The surface this antibody Fv covered was a mostly helical patch on the iron-only hydrogenase system regulator from Bacteroidota, where lysines and aspartates lay among leucines, alanines and a tyrosine. The sequence used may be just one domain of that protein. Nothing here was measured; every structure and every effect on binding was computed.

Target: MRVIGILIENRDKDAIMSVQKTLTAYGCVIRTRLGVNEEFLGRPAGLVLLELTGDEIQMDLLEKDLLKLPGIILGKMVL

Starting Fv: VH: EVQLQQSGAELVRPGALVKLSCKASGFTITDLYIHWVKQRPEQGLEWIGWILPDFGYTIYDPRFRGKASITADTSSNTAYLQLSSLTSEDAAVYYCATRIIPGDEPYSYWGQGTTLTVSA VL: DIQMTQSPSSLFASLGGKVTITCKASQDVKKFLAWFQHKPGKGPRLLIHYAFRLQPGIPSRFSGSGSGRDYSFSISNLEPEDIATYYCLQDLKLDTFGGGTKLEIK

Computed backbone of the complex, before any changes:
Amino acid sequence: MRVIGILIENRDKDAIMSVQKTLTAYGCVIRTRLGVNEEFLGRPAGLVLLELTGDEIQMDLLEKDLLKLPGIILGKMVL
Amino acid sequence: EVQLQQSGAELVRPGALVKLSCKASGFTITDLYIHWVKQRPEQGLEWIGWILPDFGYTIYDPRFRGKASITADTSSNTAYLQLSSLTSEDAAVYYCATRIIPGDEPYSYWGQGTTLTVSA
Amino acid sequence: DIQMTQSPSSLFASLGGKVTITCKASQDVKKFLAWFQHKPGKGPRLLIHYAFRLQPGIPSRFSGSGSGRDYSFSISNLEPEDIATYYCLQDLKLDTFGGGTKLEIK
Repeated sequence: MRVIGILIENRDKDAIMSVQKTLTAYGCVIRTRLGVNEEFLGRPAGLVLLELTGDEIQMDLLEKDLLKLPGIILGKMVL
Repeated sequence: EVQLQQSGAELVRPGALVKLSCKASGFTITDLYIHWVKQRPEQGLEWIGWILPDFGYTIYDPRFRGKASITADTSSNTAYLQLSSLTSEDAAVYYCATRIIPGDEPYSYWGQGTTLTVSA
Repeated sequence: DIQMTQSPSSLFASLGGKVTITCKASQDVKKFLAWFQHKPGKGPRLLIHYAFRLQPGIPSRFSGSGSGRDYSFSISNLEPEDIATYYCLQDLKLDTFGGGTKLEIK
């Protein structure tokens, strides 16, 4: 099971919308999606948590496409 | 099927600026990553950068920062590569290429290339 | 940045023979590695993606393998139409082409 954290610094509107478009494109591997508004290092931030399931290649593609987006920090846990 | 139609050959002077175009059909440009690739004789293929047209996100190879500017116009379904301060080093064939989102096939569609000649 | 080292830079081979081209990445590219064929006067053609997945319409005599930092591309049963320059590409981060391999057939 793969869990992904996406931190969107300063809640950049364009970054948020780009992340949402990417997640929609890979919806088949997303079992759970949780959005949380947070503060990180004293600044406003958006946090999205994903529980991934299904095809590992599609999960790898999701991660690759997210990493190409500017203004995000991506963390992963494999359980 | 995506088709990429590039603008015609350009002959320009050193120090000039040129803007090359890449018009997509078959898909809306907002469903594509658009890449630009430079090909010089004897030098092989060089990745310049890409754009995600929805929001104008661009990333460049460090060697092309300050040289290249990639933009897109979603209303005309067209991406652009602007090259500034042209020198003989910029004379090349420039390709646009794309991948449909989502997918694992990088650069499955290519434009026909645009030849840029820089002459004194 | 991920650097791609492609070897050899040129090859001479016989019809019906086999050649192997290698690419080494400066870091793990997680199989996000593709192989392209480029002939003069045309745009490049994607042959293989995700290290080993053959594109539709590409003959099975083309193959790819590898993982991590080390990748290989082979053409068996060489035909005259295979005369071209071949490139690897990593597309994990800041896409990078290998230096290319010019294949000539005698």

H: and L: mark the binder's heavy and light chains, and residues without a prefix belong to the target. Numbering runs sequentially along each chain. A script chose the substitutions, and each mutant was built on the running best and compared with it.

The first mutant was H:D31L/H:R99F/L:F32M. H:D31 in CDR-H1 grazed K21, H:R99 in CDR-H3 formed a salt bridge with D65 close to the like-charged K64, and L:F32 in CDR-L1 lay against D60, L61 and K64. With these substitutions in the binder, predicted affinity held, and the starting design stayed. The leucine still grazed K21, the phenylalanine made no lasting contact, and the methionine kept D60 and K64. Losing the arginine may have traded an attraction for relief from a repulsion.

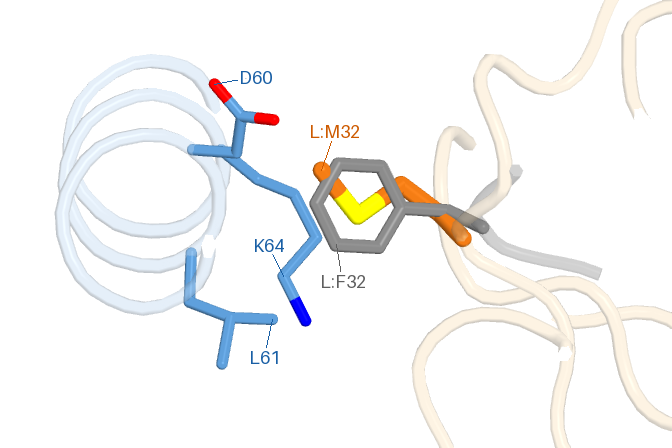
L:F32M beside D60, L61 and K64, with the old side chain gray, the new one orange and target residues blue. These views use one predicted model apiece and draw its polar contacts as dashes; the text follows the consensus of the predictions, so the two can differ.

In H:T30D/H:P102Y/L:F32N, the old H:T30 had a backbone hydrogen bond to K21, H:P102 in CDR-H3 rested on A25 and Y26, and L:F32 covered D60, L61 and K64. As far as predicted binding went, the set was detrimental. The mutant could not be placed reliably on the target. Tyrosine may have crowded the helix, or asparagine may have offered too little nonpolar surface.

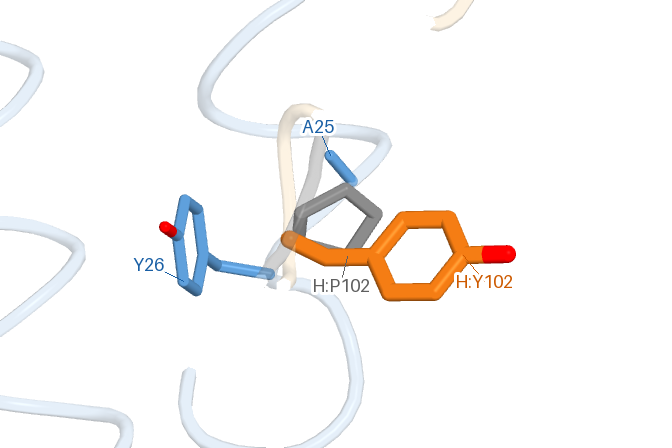
H:P102Y near A25 and Y26.

Next came H:D54E/H:D104P. H:D54 in CDR-H2 leaned on K21 and formed a salt bridge with it, while H:D104 in CDR-H3 touched L61. For this pair, predicted binding was higher, and it became the running best. Both new residues kept those contacts, although L:D95 lost its salt bridge to K68. Glutamate's extra reach may have suited the lysine, and proline removed a charge from beside a leucine while probably stiffening the loop.

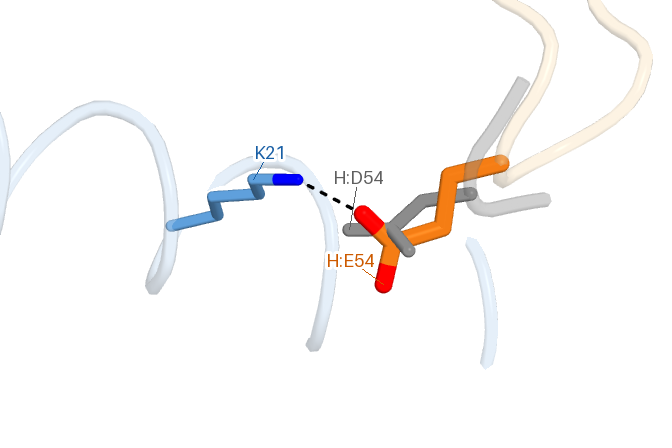
H:D54E next to K21.

H:F55Y/L:F32S changed two aromatics: H:F55 in CDR-H2, which sat against D14, M17 and S18, and L:F32, over D60, L61 and K64. The pair likely disfavored complex formation, and strongly. No dependable binding geometry emerged. Serine gave up the ring's broad surface, and the added hydroxyl at H:55 may have lacked room.

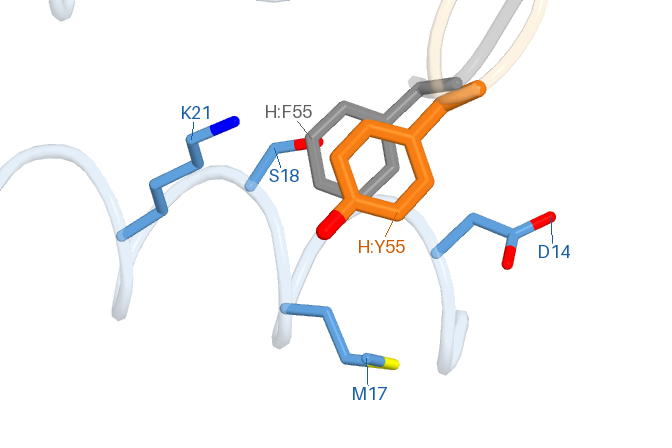
H:F55Y among D14, M17, S18 and K21.

H:D31P/H:Y57W/L:D95V followed. H:D31 by now had a salt bridge to K21, H:Y57 in CDR-H2 hydrogen-bonded to the backbone of D14 and A15 and lay against D14, L69 and P70, and L:D95 in CDR-L3 skimmed K68. Predicted affinity afterwards stood far below that of the running best. The placement was uncertain, but proline could not keep the salt bridge, and tryptophan lacked the hydroxyl that presumably reached the target's backbone.

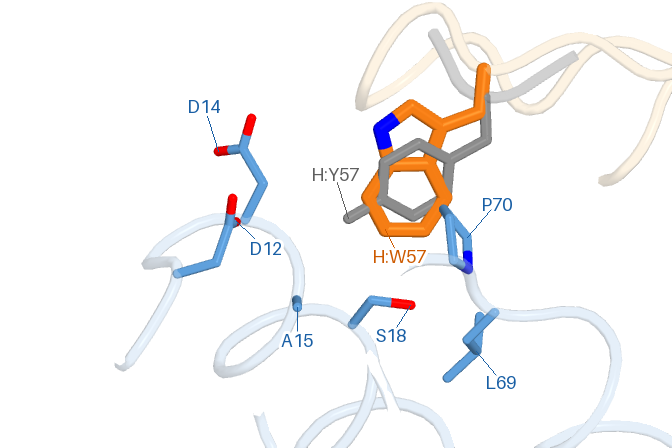
H:Y57W with D12, D14, A15, S18, L69 and P70.

In H:T28S/H:E54D/H:I100E, only H:E54 had been in steady contact, lying along K21 and pairing with its charge. With these changes made, binding was likely to be poorer. The aspartate kept the salt bridge but no longer nestled against the lysine, and the other new residues stayed off the target. That fitted a preference for the longer acid, though the new charge at H:100 could also have disturbed CDR-H3.

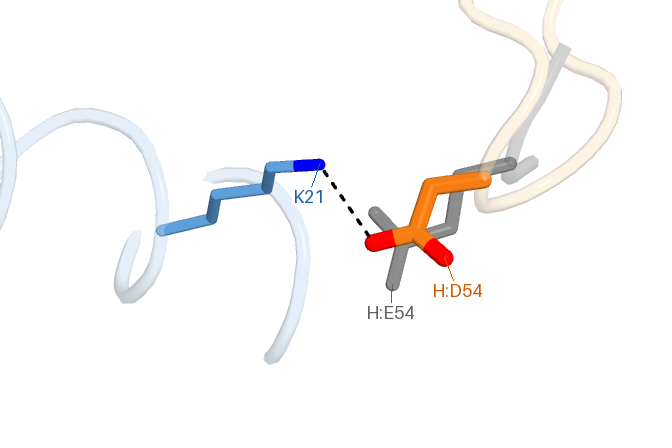
H:E54D next to K21.

H:Y57N/L:F32Q replaced the tyrosine that bonded to the D14 and A15 backbone and the phenylalanine that covered D60, L61 and K64. When these amides went into the binder, predicted affinity fell steeply. The model settled on no clear arrangement. Amides can form hydrogen bonds, but probably could not replace a ring's flat face against leucine or proline.

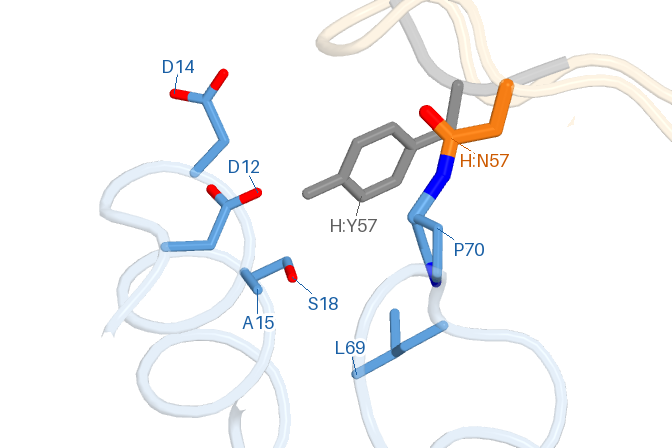
H:Y57N with D12, D14, A15, S18, L69 and P70.

H:Y57A/H:P104D changed the same tyrosine, with its backbone bonds and its contact with L69 and P70, along with the proline resting on L61. For predicted binding, this was highly detrimental, and the complex was left ill-defined. The starting design had accommodated aspartate at H:104, so stripping away the tyrosine's ring and hydroxyl seemed the larger cost.

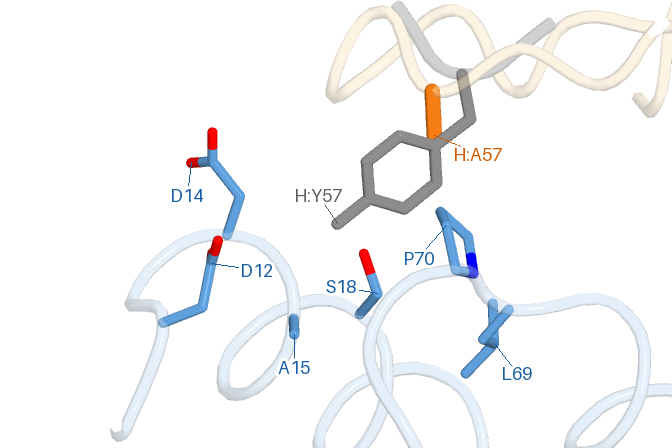
H:Y57A with D12, D14, A15, S18, L69 and P70.

Then came H:T28S/H:P102G/L:K93Y. H:P102 lay against A25 and Y26, while neither H:T28 nor L:K93 in CDR-L3 had a lasting contact. Predicted binding was much higher, and this mutant became the running best. The glycine lightly brushed A25, Y26, Q58, L61 and D65, the tyrosine grazed K68, and L:D95 regained its salt bridge to K68, while some packing elsewhere was lost. These contacts hardly explained so large a gain. Glycine may have let the loop settle, and removing a lysine near K68 may have eased repulsion.

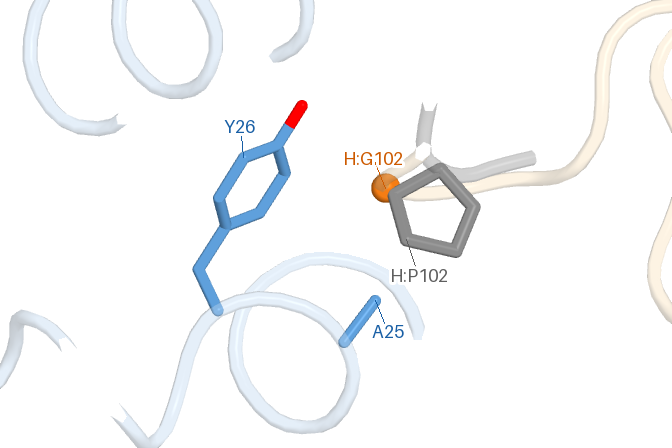
H:P102G near A25 and Y26.

H:G102L/L:Y50S altered that lightly touching glycine and L:Y50 in CDR-L2, which rested on I57. The pair likely disfavored complex formation by a wide margin. With no trustworthy structure to inspect, the cause stayed open: leucine may have been too bulky so close to the helices, or serine too small to cover I57.

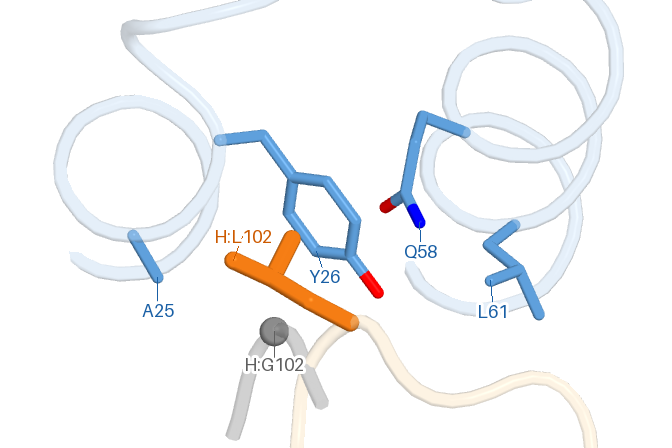
H:G102L among A25, Y26, Q58 and L61.

In H:L52M/H:R99P/L:Y50N, the old H:L52 in CDR-H2 just reached L69, and L:Y50 rested on I57. H:R99 hydrogen-bonded to Y26 and paired with D65, still close to K64. Predicted affinity stood above that of the running best, so all three were carried forward. The methionine lay against K21, the asparagine kept contact with I57, and the proline had no steady partner. H:Y33 picked up a hydrogen bond and close contact with D65, which perhaps made up for the arginine without putting a positive charge near K64.

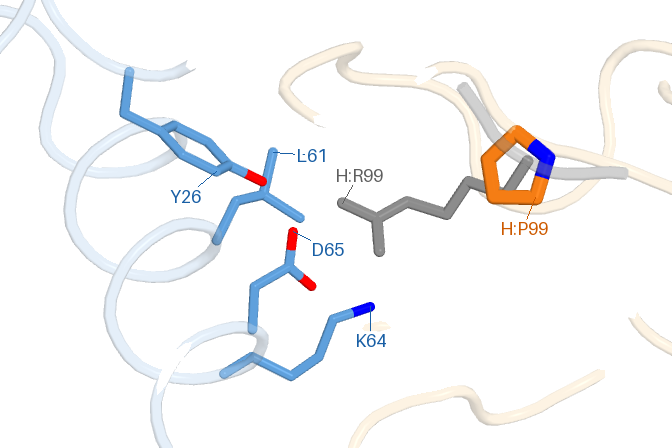
H:R99P with Y26, L61, K64 and D65.

H:Y33V/L:D91A/L:L92E came next. H:Y33 in CDR-H1 held D65, L:D91 in CDR-L3 gripped K64 through a salt bridge and a backbone hydrogen bond, and L:L92 skimmed K64. With these changes, binding was likely to be far poorer. No firm placement was found, plausibly because the side-chain partners of D65 and K64 had been removed together.

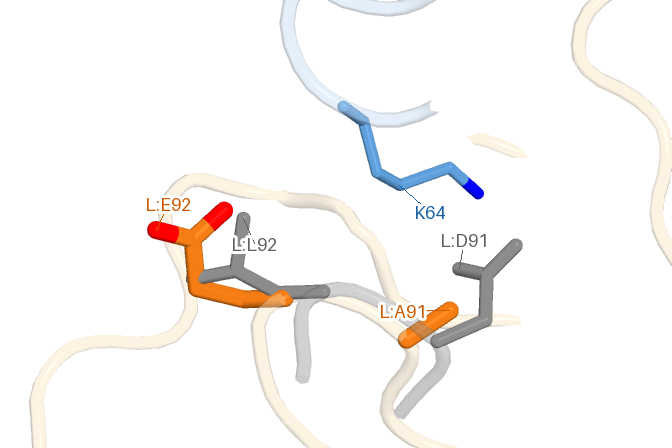
L:D91A and L:L92E near K64, with the mutant laid onto the earlier design's pose.

H:Y33L/H:Y57R exchanged the tyrosine bonded to D65 and the tyrosine that bonded to the D14 backbone while touching S18, L69 and P70. Once these were in the binder, predicted affinity dropped sharply, and the binding mode became unclear. Leucine had no hydroxyl to offer D65, and a flexible, charged arginine was probably a poor match for L69 and P70.

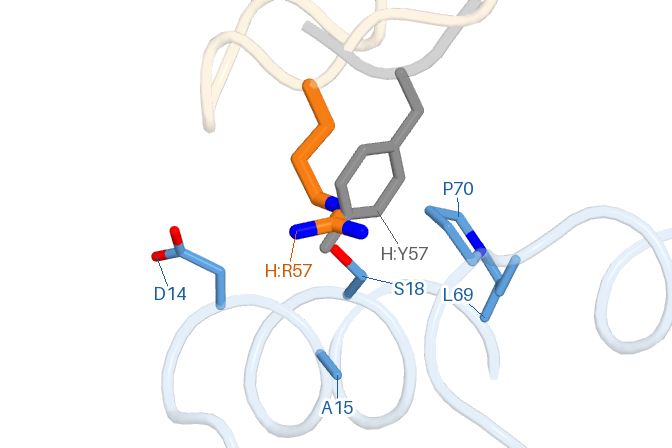
H:Y57R with D14, A15, S18, L69 and P70.

In H:D31E/H:W50F/H:E54D, both original acids formed salt bridges with K21, and H:W50 in CDR-H2 lay against K68. The combination was predicted to be very detrimental to binding. It gave no reliable complex despite preserving every charge, suggesting that the reach of the acids or the size of the ring mattered.

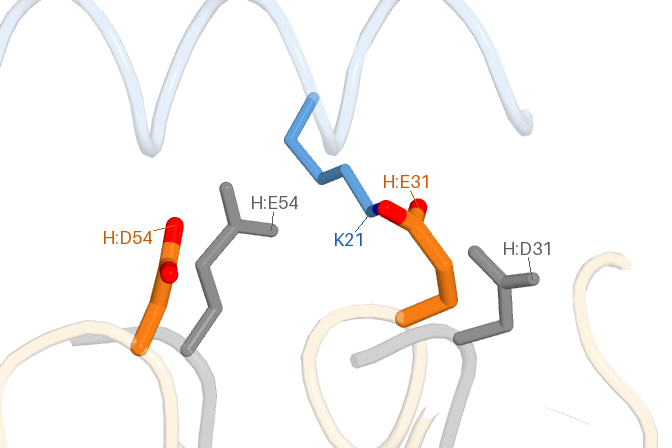
H:E54D and H:D31E near K21, with the mutant laid onto the earlier design's pose.

H:Y33F/H:G102P/L:D91I changed the hydrogen-bond partner of D65, the glycine brushing A25, Y26, Q58 and D65, and the acid paired with K64. Predicted binding was much lower, and the model could not position the Fv with any certainty. Phenylalanine and isoleucine may have left both charged target residues without partners, while proline reversed part of an earlier gain.

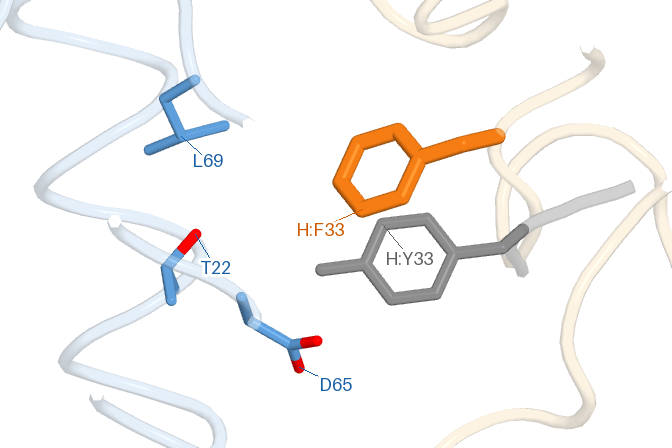
H:Y33F with T22, D65 and L69.

H:Y33H/H:G102P/L:K30G again replaced the tyrosine on D65 and the glycine by A25 and Y26, along with a CDR-L1 lysine that had no steady contact. This likely disfavored complex formation heavily. No convincing arrangement appeared. Histidine can donate a hydrogen bond but may have been too short, and proline may have constrained the loop.

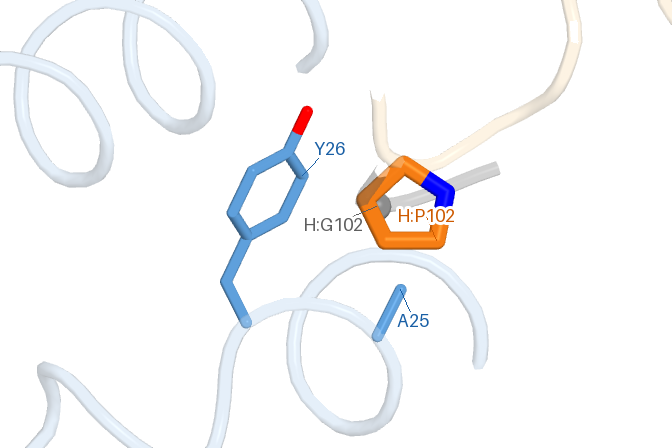
H:G102P near A25 and Y26.

H:D31L/L:D91E altered the aspartates that formed salt bridges with K21 and K64, respectively. Predicted affinity stood well below that of the running best, and the complex was unresolved. H:D31L had been tolerated in the first mutant, when that position only grazed K21, but here it removed a salt bridge. The longer acid at L:91 may also have fitted K64 badly.

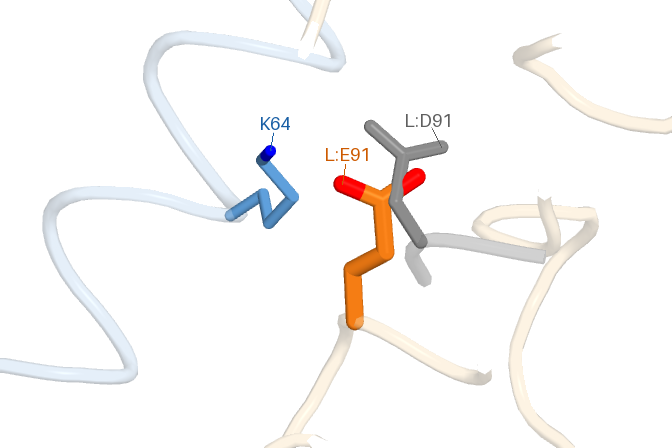
L:D91E next to K64.

H:G102P/H:P104D/H:S108G lay entirely within CDR-H3. H:G102 brushed A25, Y26, Q58 and D65, H:P104 skimmed Q58 and L61, and H:S108 had no steady contact. With these substitutions, binding was likely to be far poorer, and no placement could be trusted. Two of them restored starting residues, hinting that loop shape mattered more than the light contacts suggested.

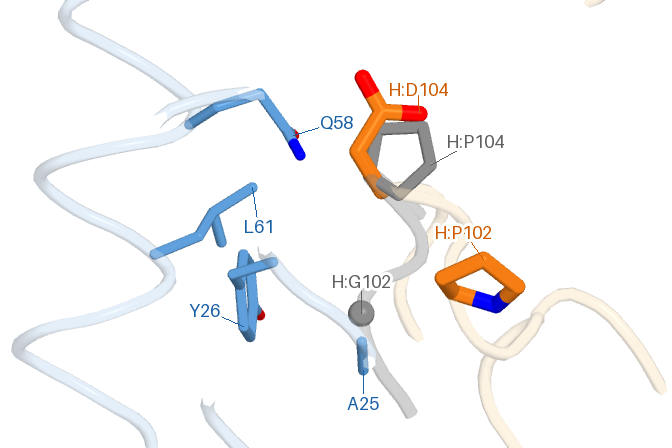
H:G102P and H:P104D near A25, Y26, Q58 and L61, with the mutant laid onto the earlier design's pose.

The best design overall carried H:T28S/H:L52M/H:D54E/H:R99P/H:P102G/H:D104P/L:Y50N/L:K93Y. It was predicted to bind far better than the start, with a confidently modelled interface.

Final Fv: VH: EVQLQQSGAELVRPGALVKLSCKASGFSITDLYIHWVKQRPEQGLEWIGWIMPEFGYTIYDPRFRGKASITADTSSNTAYLQLSSLTSEDAAVYYCATPIIGGPEPYSYWGQGTTLTVSA VL: DIQMTQSPSSLFASLGGKVTITCKASQDVKKFLAWFQHKPGKGPRLLIHNAFRLQPGIPSRFSGSGSGRDYSFSISNLEPEDIATYYCLQDLYLDTFGGGTKLEIK

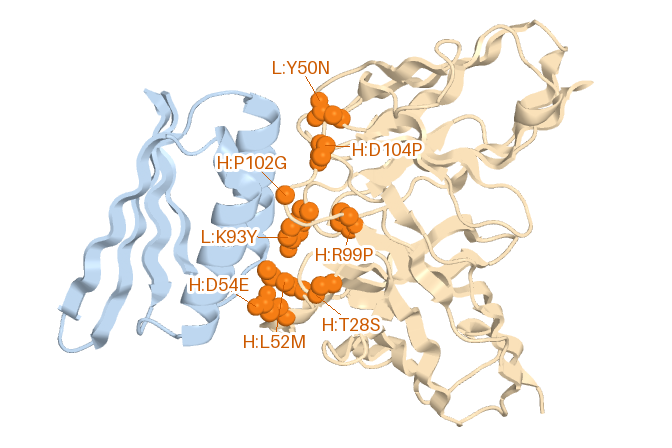
The whole final complex, with the target pale blue, the binder pale orange and side chains that differ from the start as orange spheres.

Because substitutions always came in groups, the preferences at single positions remained inferences. The predictions favored acids facing the target's lysines, with attention to length: aspartate at H:31 and glutamate at H:54 for K21, and aspartate at L:91 for K64. They favored tyrosines at H:33 and H:57, hydrogen-bonding to D65 and the D14 backbone. Large nonpolar side chains supplied much of the remaining contact, with H:M52 and H:F55 around K21, H:W50 and H:I59 against K68, and L:F32 over D60, L61 and K64, where methionine also appeared tolerable.

In CDR-H3, the predictions favored glycine at H:102 and proline at H:104, and did not require arginine at H:99. What they suggested avoiding was bulk at H:102, polar replacements for L:F32, shortening H:E54, and trading away either tyrosine or the acid at L:91, even for a close chemical relative.